Mutating a nanobody against a tobacco glutathione S-transferase

A tryptophan stands out among the phenylalanines and leucines of this mostly helical site, which also includes positively charged loop residues. The target is the C-terminal domain of a probable glutathione S-transferase from Nicotiana tabacum, and the binder is a 122-residue nanobody.

Target sequence: DPYDRALARFWSKFLGDKVAAVVNTFFRKGEEQEKGKEEVYEMLKVLDNELKDKKFFVGDKFGFADIAANLVGFWLGVFEEGYGVVLVTSEKFPNFSRWRDEYINCSQVKESLPSRDELLAFFRARF

Starting nanobody: QVQLQESGGGSVQPGGSLTLSCAASGYISDMLYSGWFRQAPGKENEGVAAIKFEIGDATYADSVKGRFTISRDNAKDTVYLRMNSLKPEDTAIYYCASFVLPDENDELTFYWGQGTQVTVSS

In silico complex, binder last:
């Protein structure tokens, strides 16, 4: 479906453009880190609004846009838990939180990503 | 594409020392975070040490604190694990892992090395 492909490409690019913000939030400090946190917050607001009344980024089925969303669906949560930082709550981002729970439980995601338990053991050493 | 290559493994007597290296090569914009895991026979993977490349903050598993030191050389995209006072329970395959931002597409990618064997026995 051409429309669905255009949406998938748009969200893939949007998420790709936010890699630096996530990096700055968790792997820098000082002013760079604070700017990163603000950009991540704004990204989450956009994603939460888009996911209103949608199960996945392109409707009710897991698709290519969701595959491209591993930054926010998987890595953001690993970094939050590992570093003890809370950026996402159901109160602030209810639609994104629901999407992330669905994303994590999707079999395509589980089979293609590193073991979360191994990564969390690594990050729980606290940076 | 990025590759991680471990080296420096081998056999030593208890109380001995080894230094492992993990060199990253390929199209790399930033080395963000690197560390070492290990897997002993019959055990799950265990995080050993990790370091944030830019700021140099390091962390260690409790089992290796005071004996192991992680360090990095930003210019060479290389992370090191200096292991002192080695014990038989340190016997494992040691894997390097890194979060890397490649030059070509800004996609954050987690890479694993192929592992290097460390054996501590008399």
């Amino acid at each position: 479906d051409p429309y669905d492909r255009a949406l998938a490409r748009f969200w893939s690019k949007f998420l790709g453009d936010k890699v630096a913000a996530v990096v700055n939030t968790f792997f820098r400090k000082g002013e760079e880190q604070e700017k990163g946190k603000e950009e991540v917050y704004e990204m989450l607001k956009v994603l939460d609004n888009e996911l209103k009344d949608k199960k996945f980024f392109v409707g009710d089925k897991f698709g290519f846009a969701d595959i491209a969303a591993n930054l926010v669906g998987f890595w953001l949560g690993v970094f939050e838990e590992g570093y003890g930082v809370v950026l996402v709550t159901s109160e602030k981002f209810p639609n994104f939180s629901r999407w992330r729970d669905e994303y994590i439980n999707c079999s395509q995601v589980k089979e293609s990503l590193p073991s979360r338990d191994e990564l969390l053991a690594f990050f729980r050493a606290r940076f | 594409q990025v590759q991680l290559q471990e080296s420096g493994g081998g056999s030593v007597q208890p109380g001995g020392s080894l230094t492992l290296s993990c060199a990253a090569s390929g199209y790399i914009s930033d080395m963000l975070y690197s560390g070492w895991f290990r897997q002993a026979p019959g055990k799950e993977n265990e995080g050993v040490a990790a370091i944030k490349f830019e700021i140099g903050d390091a962390t260690y598993a409790d089992s290796v604190k005071g004996r192991f030191t992680i360090s990095r050389d930003n210019a060479k995209d290389t992370v090191y694990l200096r292991m002192n006072s080695l014990k038989p329970e340190d016997t494992a395959i040691y894997y390097c892992a890194s979060f890397v931002l490649p030059d070509e597409n800004d996609e954050l990618t987690f890479y694993w090395g192929q592992g290097t064997q460390v054996t501590v026995s008399s």

All structures and binding outcomes here are computational estimates, and none has been measured. Numbering runs sequentially along each chain and follows no antibody scheme. Each round mutates the reference, meaning the best nanobody so far.

Round 1. Q: Is predicted binding better after G35W, or not? A: Not; it is worse. The binder's Gly35, in CDR1, only grazes target Phe122, and with tryptophan there the complex cannot be modelled reliably. There may be no room for a large ring.

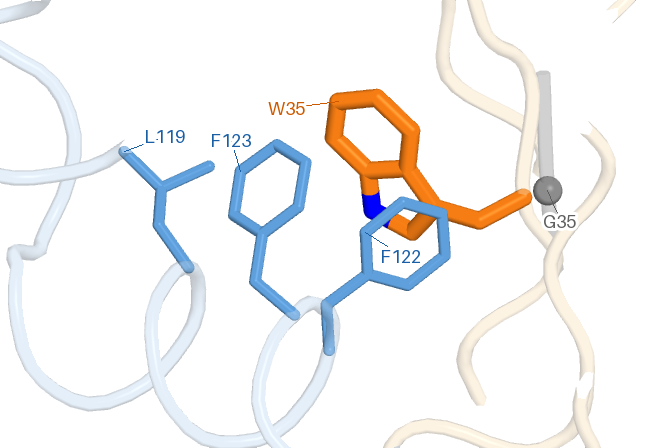
G35W overlaid on the reference pose, with the old residue gray, the new one orange, and target Leu119, Phe122 and Phe123 blue. The close-ups each come from a single predicted structure, whose polar contacts are dashed; some don't hold up in repeat predictions, and the text doesn't count them.

Round 2. Q: Are G35Y and A50T together likely to hurt the interaction? A: Yes, they are predicted to hurt it. The binder's Ala50, in CDR2, rests against target Phe127, but the mutant has no dependable placement. Crowding at position 35 would fit both rounds, though threonine may contribute. The starting design remains the reference.

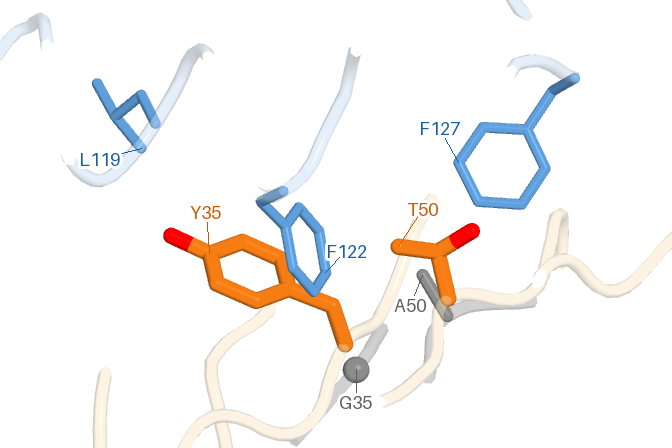
G35Y and A50T overlaid on the reference pose, with target Leu119, Phe122 and Phe127.

Round 3. Q: Is Y33E harmful or helpful? A: Very helpful, by prediction. In CDR1, Tyr33 lies against target Phe27, Phe122 and Phe123. Glutamate gives up Phe123, keeps the others and forms a hydrogen bond with target Tyr83. A carboxylate is a good partner for a tyrosine hydroxyl, which plausibly explains the gain. Y33E is carried forward.

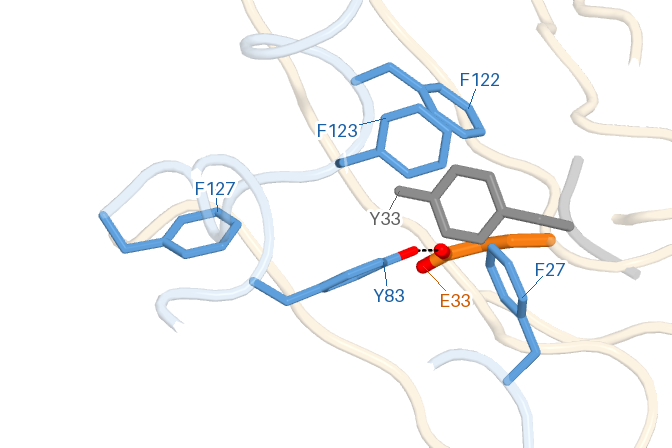
Y33E with target Phe27, Tyr83, Phe122 and Phe123.

Round 4. Q: In which direction does S98D shift predicted affinity? A: Neither; it stays about the same. At this CDR3 position, neither serine nor aspartate makes lasting contact with the target. The mutation is not kept.

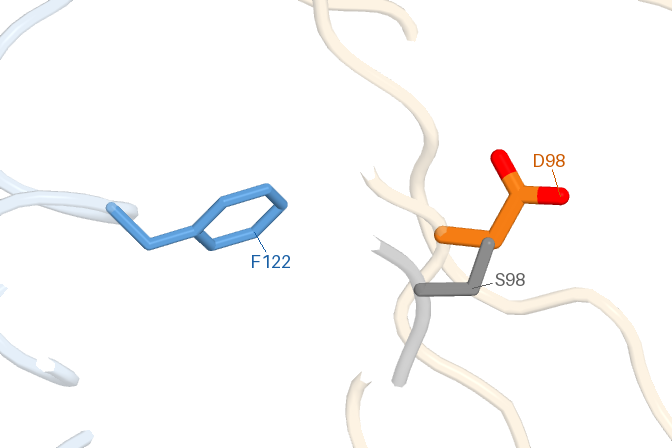
S98D with target Phe122.

Round 5. Q: Would K52S with F110M disrupt binding? A: Yes, modelled binding is severely disrupted. In CDR2, Lys52 hydrogen-bonds to the backbone of target Phe26 and leans on Tyr83, whereas the short serine only brushes target Arg126. In CDR3, Met110 keeps phenylalanine's contacts with target Leu119 and Phe122. The lost lysine contacts may matter, but the two effects cannot be separated, and both mutations are dropped.

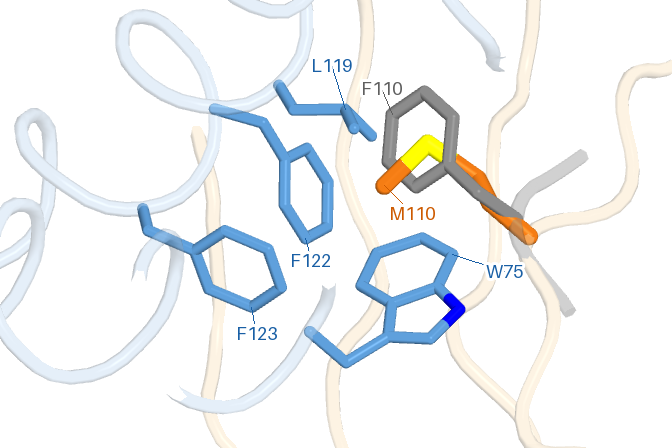
F110M with target Trp75, Leu119, Phe122 and Phe123.

Round 6. Q: Does K52Y leave predicted binding better or worse than the reference? A: Worse. Tyrosine touches target Phe27 and Tyr83 and hydrogen-bonds to Arg126, but the bond to the Phe26 backbone is gone. The new contacts apparently cannot replace lysine's amine, a natural donor to a backbone carbonyl. The binder keeps Lys52.

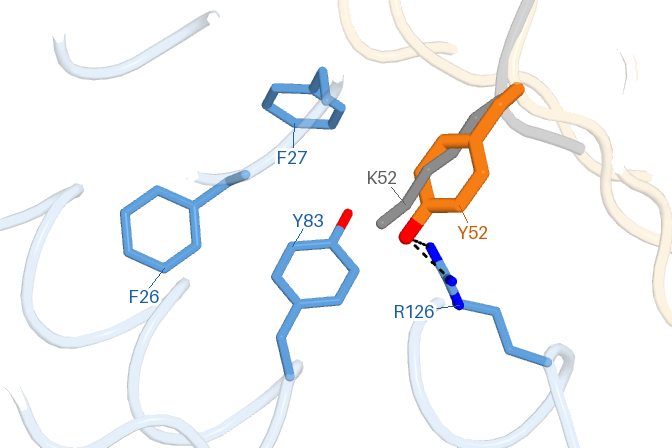
K52Y with target Phe26, Phe27, Tyr83 and Arg126.

Round 7. Q: Is binding expected to be better after E33V and K52L, or not? A: Not; it is far worse. No trustworthy complex emerges. These nonpolar side chains cannot make the hydrogen bonds to target Tyr83 and Phe26, a likely cause, though each mutation's share is unknown. Neither is kept.

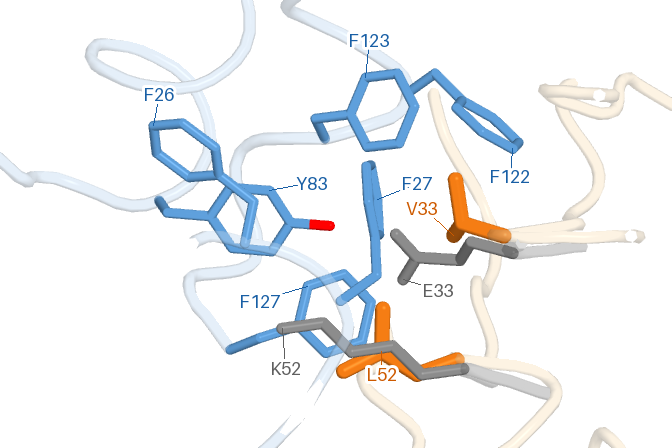
E33V and K52L with target Phe26, Phe27, Tyr83 and Phe122.

Round 8. Q: Are I55V and F110L likely to hurt the interaction? A: No, they are predicted to help. Both smaller side chains keep their target partners: Arg28 and Lys29 for Val55 in CDR2, and Leu119 and Phe122 for Leu110. The binder's Asp57 also gains a salt bridge with target Lys29. Less bulk may let the loops settle better, but neither mutation can be credited alone. Both join the reference.

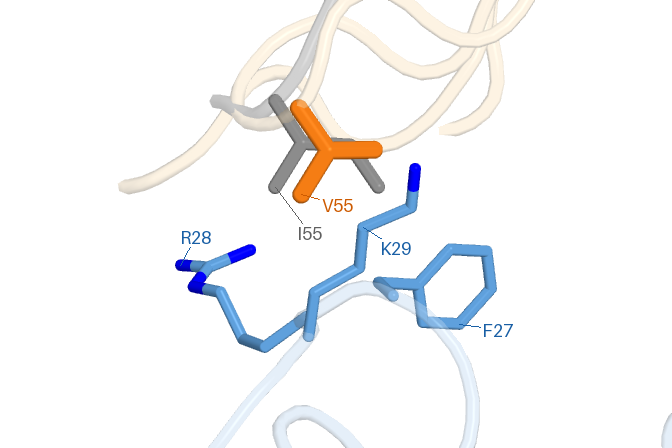
I55V with target Phe27, Arg28 and Lys29.

Round 9. Q: Is E33Y harmful or helpful? A: Very harmful, as computed. The restored tyrosine meets target Phe27, Phe122 and Phe123 but loses glutamate's hydrogen bond to Tyr83. As in round 3, that polar link seems worth more than extra aromatic contact. The binder keeps Glu33.

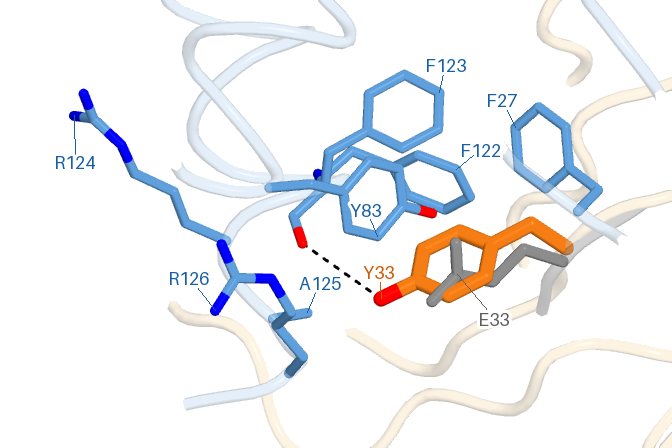
E33Y with target Phe27, Tyr83, Phe122 and Phe123.

Round 10. Q: In which direction does L108F shift affinity? A: Upward; predicted affinity rises. In CDR3, Leu108 touches target Trp75 and Phe79. Phenylalanine keeps both and also reaches target Val23 and Leu71, so its broad ring probably fills this hydrophobic patch more completely. L108F is carried forward.

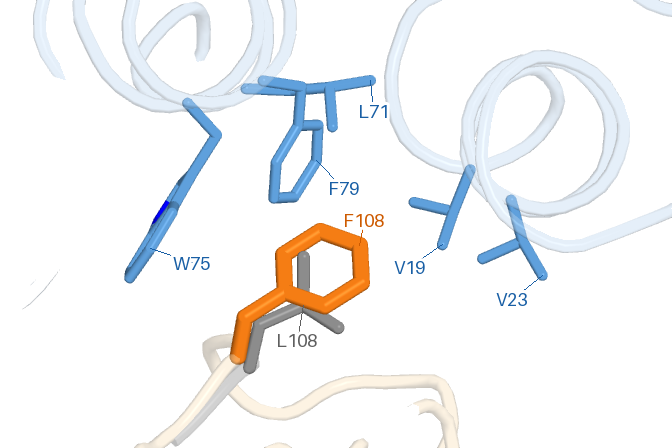
L108F with target Val23, Leu71, Trp75 and Phe79.

Round 11. Q: Would F99V disrupt binding? A: Yes, modelled binding weakens. In CDR3, Phe99 nestles among target Phe27, Trp75, Phe79, Phe122 and Phe123. Valine retains only Phe122 and Phe123 and seems too short to span this aromatic cluster. The reference is unchanged.

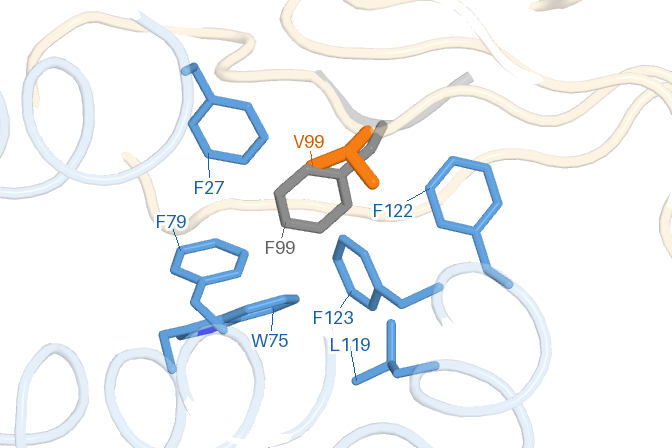
F99V with target Phe27, Trp75, Phe79, Phe122 and Phe123.

Round 12. Q: Does F108I leave predicted binding better or worse than the reference? A: Worse. Isoleucine holds on to target Phe79 but loses Val23, Leu71 and Trp75, and the binder's Phe99 parts from target Phe27. Hydrophobicity without the ring's reach appears insufficient, and the binder keeps Phe108.

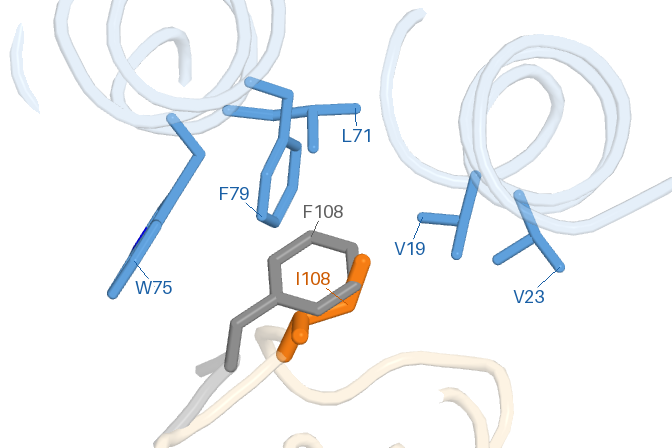
F108I with target Val23, Leu71, Trp75 and Phe79.

Round 13. Q: Is predicted binding better after D57Y and F108L, or not? A: Not; it is much worse. In CDR2, Tyr57 only skims target Lys29, where aspartate forms a salt bridge, and Leu108 loses target Val23 and Leu71. Round 10 already shows a cost for leucine, and losing the charge pair probably adds to it. Both mutations are dropped.

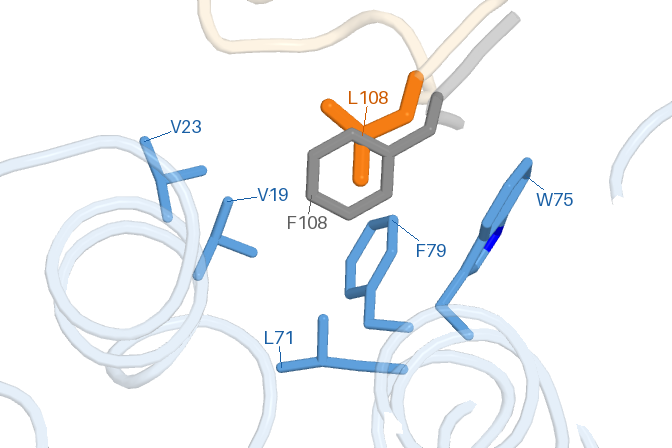
F108L with target Val23, Leu71, Trp75 and Phe79.

Round 14. Q: Is F108V likely to hurt the interaction? A: Yes, the predicted loss is large. Valine touches target Phe79, and its backbone hydrogen-bonds to Trp75, but the ring's packing against Val23, Leu71 and Trp75 disappears. Smaller still than isoleucine, it presumably leaves more of the patch empty. The reference stands.

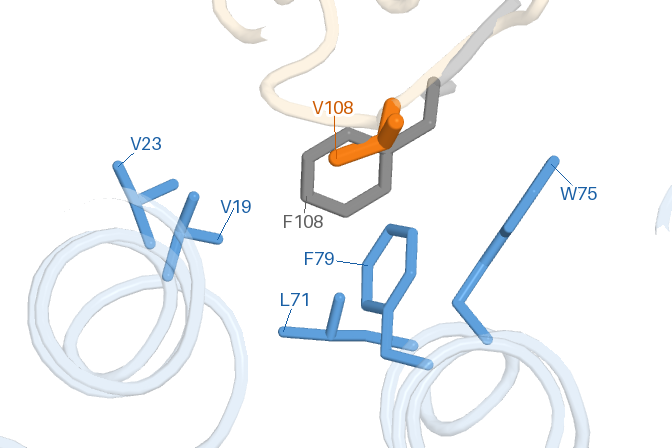
F108V with target Val23, Leu71, Trp75 and Phe79.

Round 15. Q: Is V55T harmful or helpful? A: Neither, by prediction. Threonine is shaped like valine and sits against the same target residues, Arg28 and Lys29. This charged loop seems to tolerate a hydroxyl without rewarding it. The binder keeps Val55.

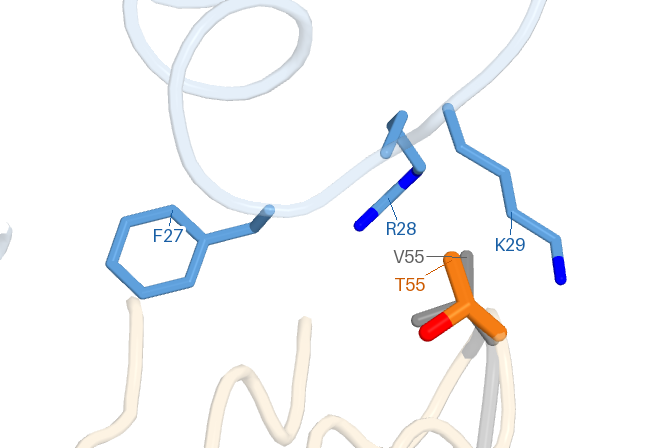
V55T with target Phe27, Arg28 and Lys29.

The best design overall is the one from round 10, carrying Y33E, I55V, L108F and F110L. It is predicted to bind far better than the starting nanobody, and its interface is modelled with confidence.

Final nanobody: QVQLQESGGGSVQPGGSLTLSCAASGYISDMLESGWFRQAPGKENEGVAAIKFEVGDATYADSVKGRFTISRDNAKDTVYLRMNSLKPEDTAIYYCASFVLPDENDEFTLYWGQGTQVTVSS

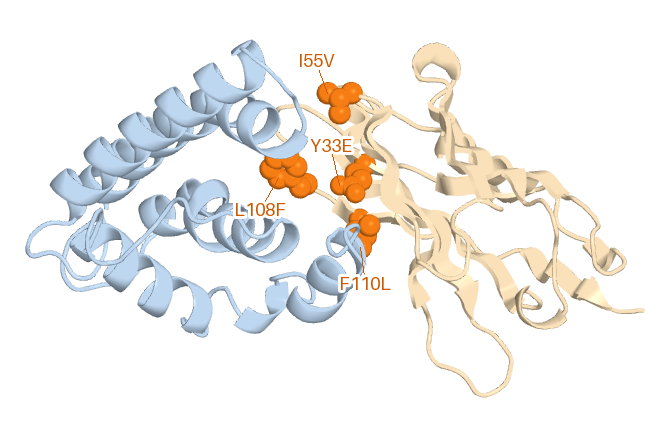
The whole final complex, with the target pale blue, the binder pale orange, and the side chains from Y33E, I55V, L108F and F110L as orange spheres.

What does this target want from a binder? The predictions favor a hydrophobic CDR3 against its helices. The binder's Phe99 spans the aromatic cluster, Phe108 covers target Val23, Leu71, Trp75 and Phe79, and a nonpolar residue such as Leu110 meets target Leu119 and Phe122.

Around that core they favor specific polar partners: binder Glu33 for target Tyr83, Lys52 for the backbone of target Phe26, and probably Asp57 for target Lys29. Valine and threonine serve about equally at binder position 55, as do serine and aspartate at 98. The predictions disfavor large rings at 35, tyrosine at 33, replacing the lysine at 52, and trading the rings at 99 or 108 for smaller aliphatic side chains.